Substitutions in a minibinder against ribosomal protein uL24

The starting design is a 68-residue minibinder that sits with two helices and nearby loops against the strands and loops of its target, large ribosomal subunit protein uL24.

Starting design: GGPEESARVFDSFLEEIIARAERILGRRASDRERRIYVAFLADFADREKRFPEPAEAEAFIRRLARAQ

Target: MAAKIKKGDLVQVITGAKAERGGDRGKQGKVLRVFTDTNRVLVEGINRVTKHTRVGQSQRGTKTGGIEVVEAPIHISNVALVDPSTKKPTRVGFRLDTVEKNGVKKTVRIRVSKSSGKDI

Computed backbone of the complex, before any changes:
Amino acid sequence: MAAKIKKGDLVQVITGAKAERGGDRGKQGKVLRVFTDTNRVLVEGINRVTKHTRVGQSQRGTKTGGIEVVEAPIHISNVALVDPSTKKPTRVGFRLDTVEKNGVKKTVRIRVSKSSGKDI
Amino acid sequence: GGPEESARVFDSFLEEIIARAERILGRRASDRERRIYVAFLADFADREKRFPEPAEAEAFIRRLARAQ
């Protein structure tokens, strides 16, 4: 819970079988969607599964069916945030900043990479 | 498929599981049950490398109902 993963973040899979053995461990991908309530993320190119469509008819009367490959969500414990500048997993710290929205000042927490010190 | 299609496909399976559960239970699914169905679907997909068939989803729904 220390750092909240956001859509667009680069993450690396840190669990499971290694990529060279057909798994996802070590692969990096962009976060496509966050499932906040269940602490899961959908990551581009990660946890690809098959969707089997039953043979049936389309609106054109043609039988439909087949195999489609799509990504499925994984738990956030299986990934680490990647520092975009180093392309390596990093721990995340925070700094406070002040922004103005509609004339109102607000304090926001900005994620920073502990490995490089740069904003994420 | 593309990245947006993957999210849409997952949501489609989730909504079907929830609809089936609500029909079987005769009531709305609670927020807790919805989270359990998300976890079930995601964990099933991760383990089996496919989405569950309707019978597999129903078996889970009934098992969850008996455990409550």

The binder's first helix lies against target residues including R33, F35, K51, V70 and E71. Its second helix meets the target's D37, T38, R40, N47 and P73, and the following loop reaches the target's V49 and T50. Every structure and binding outcome here is computed rather than measured. Each mutant is compared with the template, meaning the best design so far.

1. Problem: Would A to Y at position 45 hurt how this binder sticks to the target? Solution: Yes, it is predicted to hurt. In the second helix, A45 only grazes the target's N47, V49 and A72. The mutant has no reliable modelled pose, so its contacts are unknown, but a bulky ring may not fit there. A45 stays.

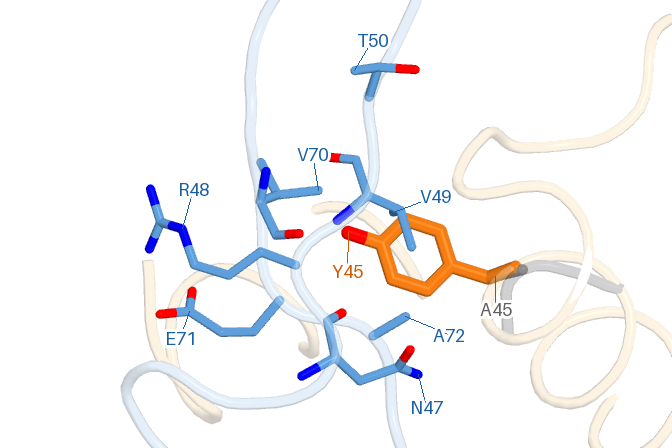
A to Y at position 45, overlaid on the template's pose, with the old side chain gray, the new one orange and target residues including N47, V49 and A72 blue. Dashes in these pictures mark polar contacts in a single prediction; a bond that most other predictions lack is treated as absent in the text.

2. Problem: Should D to H at position 46 be a priority when choosing binders to make? Solution: Yes, predicted binding rises. D46, in the second helix, rests against the target's N47. Histidine keeps that contact and adds the target's I74, while binder F51 gains target A72. The ring probably suits a nonpolar neighbor better than a charged carboxylate does. This mutant becomes the template.

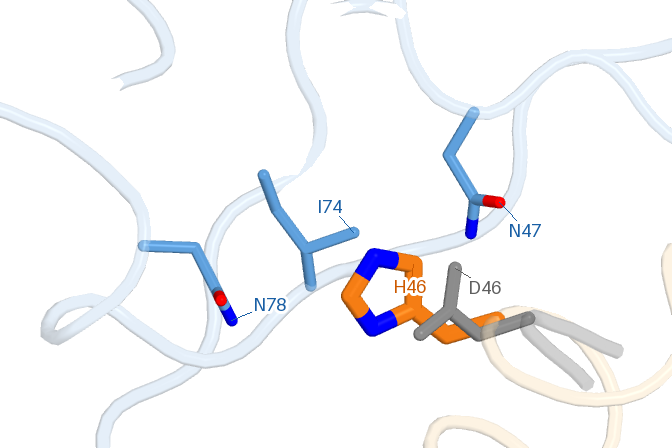
D to H at position 46, with target residues N47, I74 and N78.

3. Problem: The claim is that E to R at position 5 makes a better binder than the template. Agree or disagree? Solution: Agree, it is predicted to bind better. E5, in the first helix, puts a negative charge near the target's negative E68. Arginine replaces that likely repulsion with a salt bridge. R5 is carried forward.

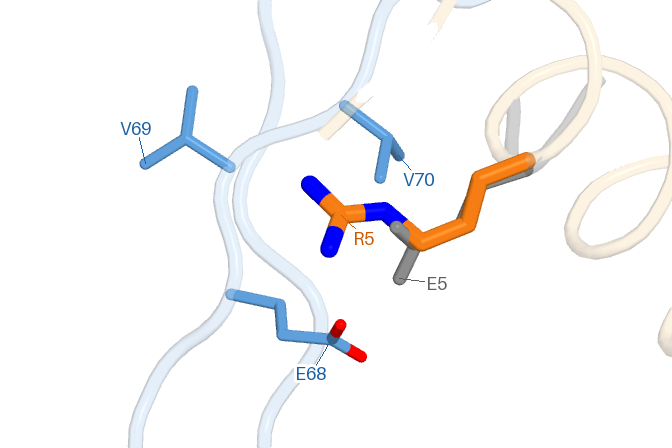
E to R at position 5, with target residues E68, V69 and V70.

4. Problem: Suppose D to W at position 11 is introduced. What happens to binding? Solution: It is expected to weaken. D11, in the first helix, forms a salt bridge with the target's R33. Tryptophan instead leans on the target's F35, and this aromatic contact apparently cannot make up for the lost charge pair. The template keeps D11.

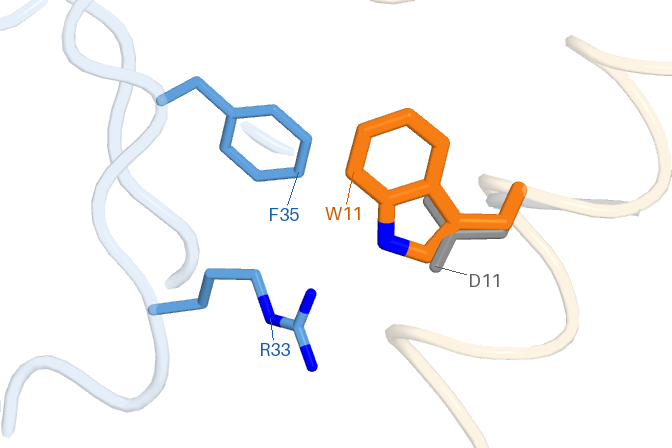
D to W at position 11, with target residues R33 and F35.

5. Problem: Would R to I at position 5 hurt binding? Solution: Yes, it is predicted to hurt a great deal. The salt bridge to the target's E68 disappears, and isoleucine finds no lasting contact. Shorter and uncharged, it seems to lack both the reach and the attraction that arginine supplies. R5 stays.

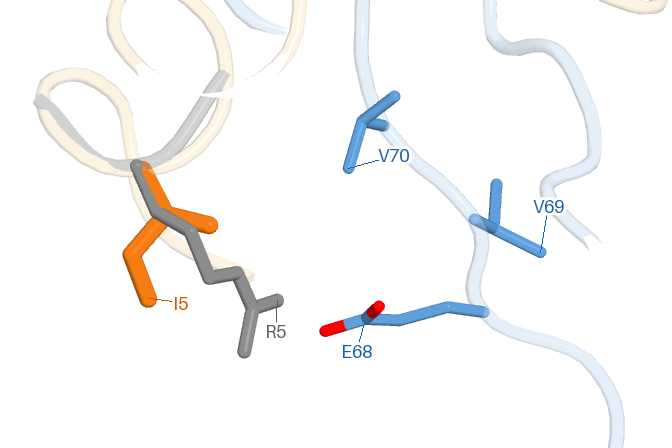
R to I at position 5, with target residues E68, V69 and V70.

6. Problem: Does K to Y at position 49 deserve priority? Solution: No, computed binding falls. K49, in the loop after the second helix, hydrogen bonds to the target's N47 and, through its backbone, to the target's T50. Tyrosine preserves the backbone bonds but loses the one to N47, which the flexible lysine presumably reaches more easily. K49 is retained.

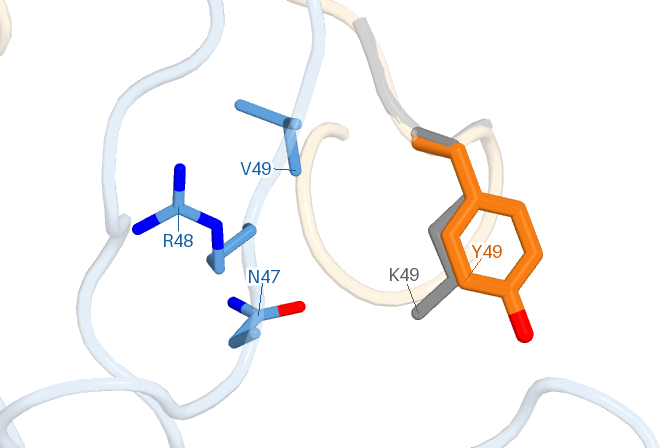
K to Y at position 49, with target residues N47, R48 and V49.

7. Problem: The claim is that D to H at position 11 improves on the template. Agree or disagree? Solution: Disagree; predicted binding is far worse. The mutant cannot be placed on the target with confidence. Histidine has no negative charge to offer the target's R33, so losing aspartate's salt bridge is a plausible cause. D11 stays.

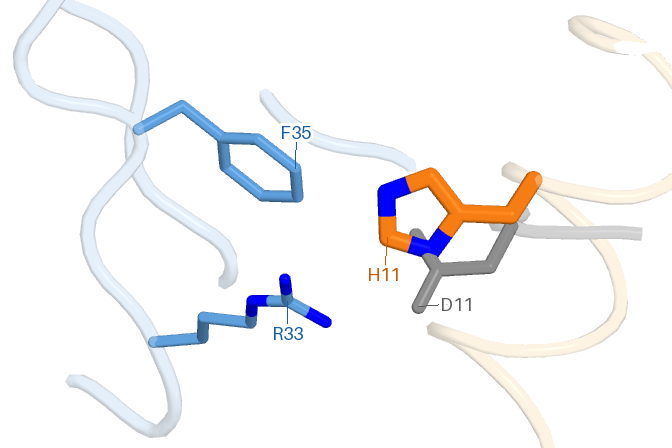
D to H at position 11, with target residues R33 and F35.

8. Problem: Suppose the binder carries S to N at position 6. How does binding respond? Solution: It is expected to weaken sharply. S6, in the first helix, sits against the target's E71 and hydrogen bonds to both its backbone and its side chain. No dependable pose emerges with asparagine, which is also polar but may be too long for this close arrangement. S6 is kept.

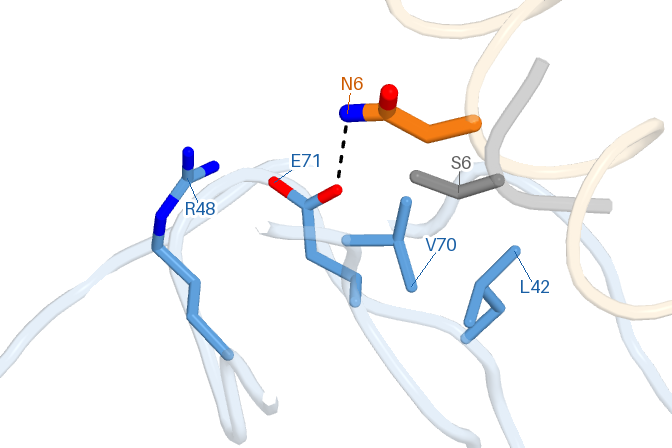
S to N at position 6, with target residues L42, R48, V70 and E71.

9. Problem: Would V to S at position 9 loosen the binder's hold? Solution: Yes, that is the prediction. V9, in the first helix, nestles against the target's K51 and V70, while serine touches only V70. Binder R5 also loses its salt bridge, and binder K49 its bond to target N47 and its backbone pairing with target T50. New contacts, from binder F10 to target A72 and binder V38 to target F35, do not compensate. Valine's nonpolar bulk may steady the wider interface, and it stays.

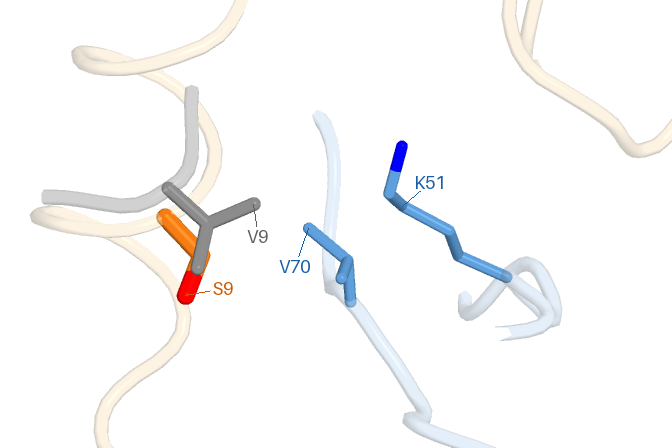
V to S at position 9, with target residues K51 and V70.

10. Problem: Should A to V at position 45 be prioritized? Solution: No, predicted binding falls steeply. Alanine lightly brushes the target's N47, V49 and A72, whereas the valine mutant has no trustworthy pose. Together with the tyrosine result, this suggests room for only a very small side chain. The template is unchanged.

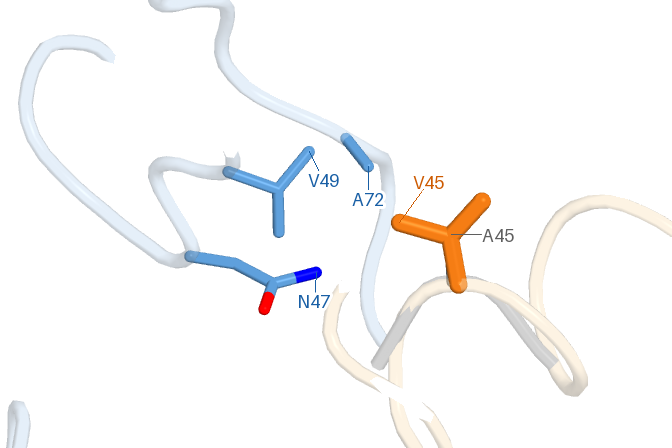
A to V at position 45, with target residues N47, V49 and A72.

11. Problem: The claim is that F to L at position 13 gives a better binder. Agree or disagree? Solution: Agree, modelled binding improves. Both side chains reach from the first helix to the target's K51, and the mutant loses the backbone hydrogen bonds between binder K49 and target T50. The contacts do not explain the gain, though leucine generally suits helices well. L13 joins the template.

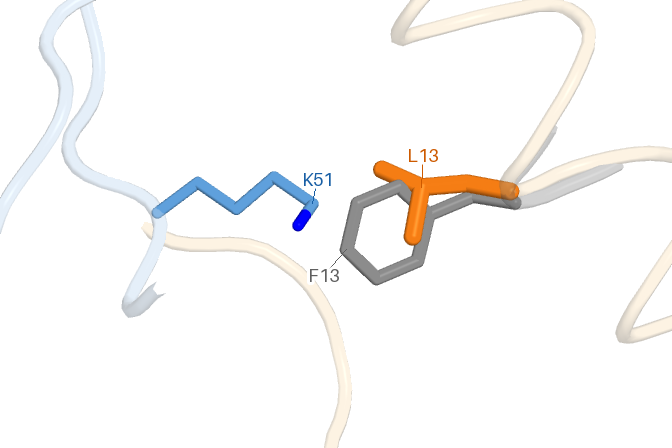
F to L at position 13, with target residue K51.

12. Problem: Suppose D to E at position 43 is made. What happens to binding? Solution: It is predicted to weaken. D43, in the second helix, forms a salt bridge with the target's R40. Glutamate keeps the bridge and also lies against R40, while binder K49 regains its backbone pairing with target T50. These contacts leave the decline unexplained, although a longer, more flexible side chain may cost more to hold in place. D43 stays.

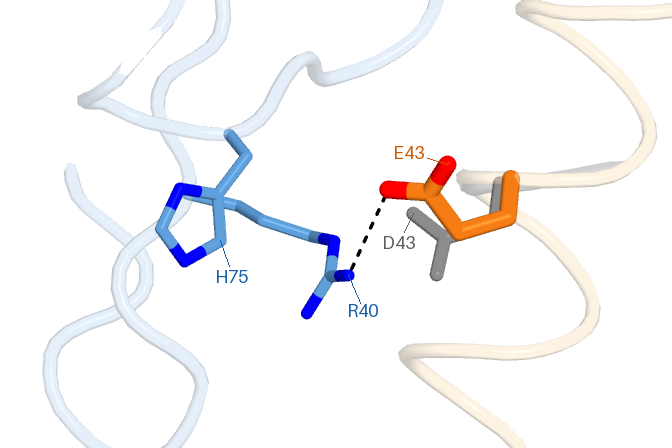
D to E at position 43, with target residues R40 and H75.

13. Problem: Would F to L at position 51 hurt binding? Solution: Yes, the predicted loss is large. From the loop after the second helix, F51 presses against the target's V49, K51, V70 and A72. With leucine, the binder's placement becomes uncertain. This largely nonpolar patch probably needs the broad aromatic ring to cover it. F51 is retained.

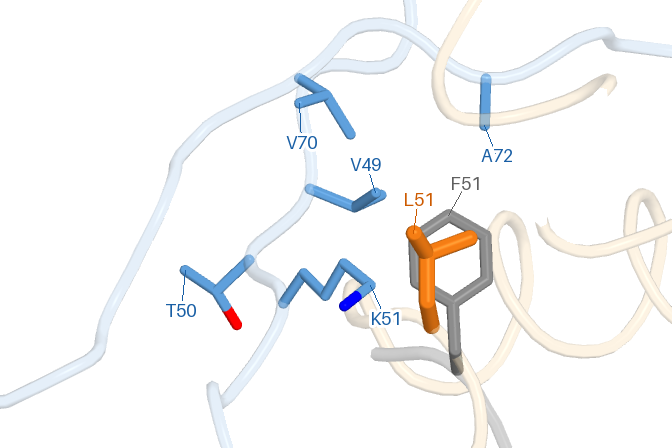
F to L at position 51, with target residues V49, T50, K51, V70 and A72.

14. Problem: Is D to Y at position 11 worth prioritizing? Solution: No, computed binding drops greatly. Tyrosine hydrogen bonds to the target's R33 and lies against both R33 and F35, but aspartate's salt bridge is gone. Charge appears to matter more here than added contact. The template keeps D11.

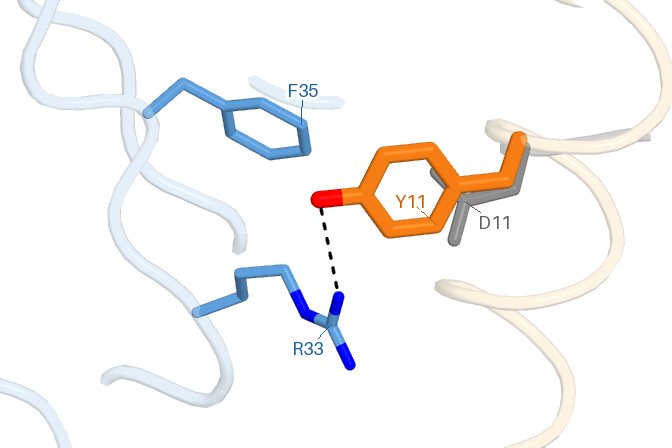
D to Y at position 11, with target residues R33 and F35.

15. Problem: The claim is that A to Y at position 45 improves the present template, which carries R5, L13 and H46. Agree or disagree? Solution: Disagree; it is predicted to bind far worse. Alanine's glancing contacts with the target's N47, V49 and A72 again give way to an unreliable pose, consistent with crowding. A45 stays.

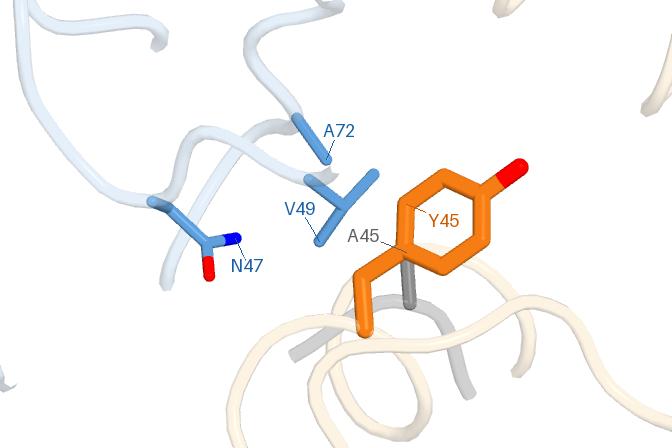
A to Y at position 45, with target residues N47, V49 and A72.

16. Problem: Suppose F to T at position 51 is introduced. How does binding change? Solution: It is expected to become much weaker. Threonine still touches the target's K51 and makes hydrogen bonds with the target backbone at T50 and H52, but gives up V49, V70 and A72. Binder A45 settles against target V49, while binder K49 loses its bond to target N47. As with leucine, the missing ring is the likely cause. F51 is kept.

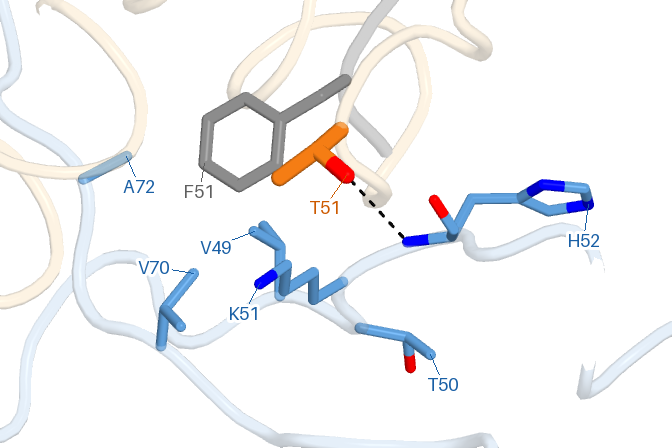
F to T at position 51, with target residues V49, T50, K51, H52, V70 and A72.

17. Problem: Would D to W at position 11 hurt the present template? Solution: Yes, it is predicted to hurt binding severely. Tryptophan again trades the salt bridge with the target's R33 for contact with its F35. Every replacement tried here removes the negative charge, which points to a shared cause. D11 stays.

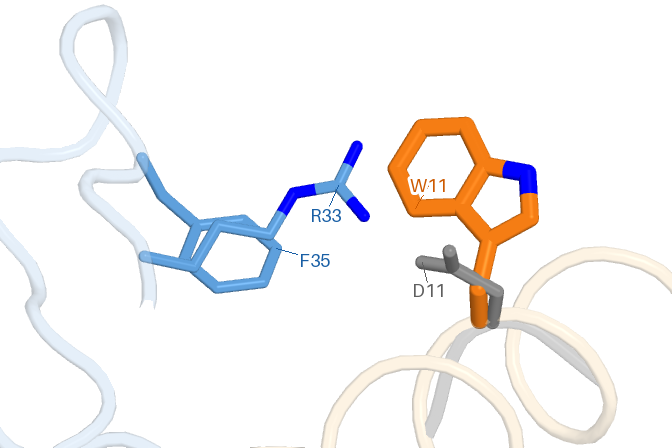
D to W at position 11, with target residues R33 and F35.

18. Problem: Should E to S at position 4 be given priority? Solution: Yes, predicted binding rises. E4, in the loop before the first helix, has no consistent target contact, and serine only skims the target's L32 and L42. Binder S6 gains contact with L42, while binder P3 leaves L32. A small, neutral residue may let the start of the helix settle more favorably. This mutant becomes the template.

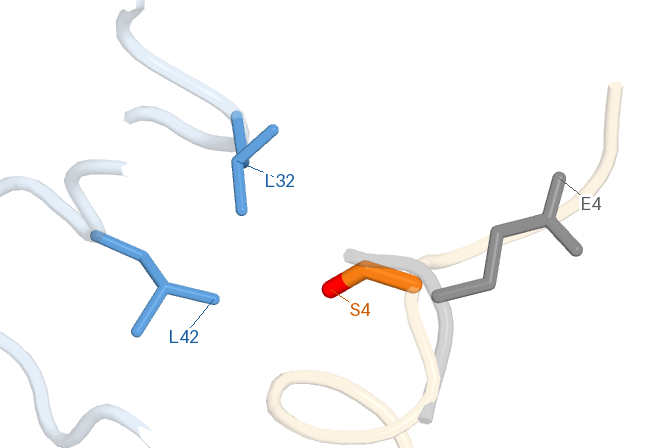
E to S at position 4, with target residues L32 and L42.

19. Problem: The claim is that A to L at position 39 makes a better binder. Agree or disagree? Solution: Disagree; modelled binding is worse. A39, in the second helix, scarcely reaches the target's R40, whereas leucine lies against its T38 and R40. Binder S4 moves onto target L32 and binder K49 regains backbone pairing with target T50, but binder S6 loses target L42. The contacts give no clear explanation, though the added bulk may shift how the binder sits. A39 stays.

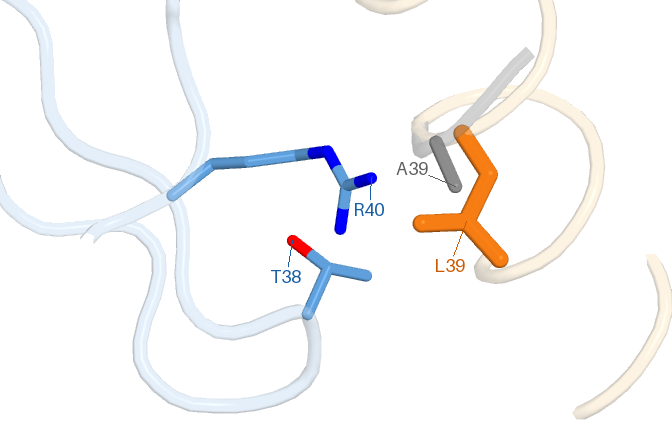
A to L at position 39, with target residues T38 and R40.

The best design overall is mutant 18, which combines E to S at position 4, E to R at position 5, F to L at position 13 and D to H at position 46. It is predicted to bind far better than the starting design, and its interface is modelled with confidence.

Final design: GGPSRSARVFDSLLEEIIARAERILGRRASDRERRIYVAFLADFAHREKRFPEPAEAEAFIRRLARAQ

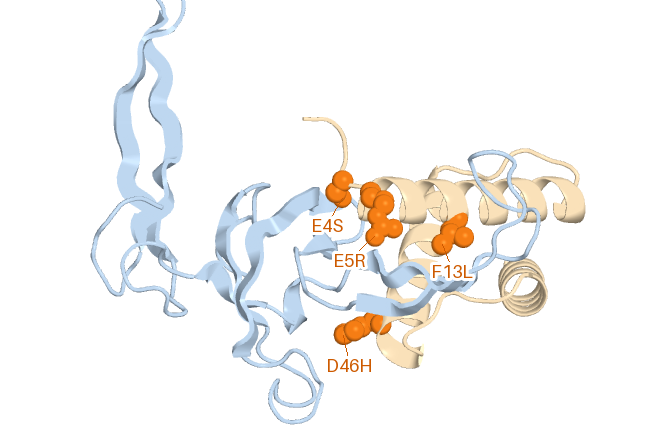
The whole final complex, with the target pale blue, the binder pale orange and the side chains that differ from the start as orange spheres.

For this target, the predictions favor matched charges: arginine at binder position 5 for the target's E68, aspartate at 11 for its R33, and aspartate over glutamate at 43 for its R40. They also favor hydrogen bonds from serine at 6 to the target's E71 and from lysine at 49 to its N47.

The preferred packing comes from phenylalanine at binder position 51 across the target's V49, K51, V70 and A72, with valine at 9 and leucine at 13 also meeting K51, and histidine at 46 against N47 and I74. Binder F10, R35, V38 and A42 contribute contacts too, but no mutant tests them.

Small residues fare best among those tried at binder positions 4, 39 and 45. The predictions argue against enlarging A45 or S6, removing the charge at 11, shrinking V9 or F51, or facing the target's E68 with another acid. Extra contact alone is a poor guide, since larger side chains at 11, 39 and 43 can touch more of the target and still lower predicted binding.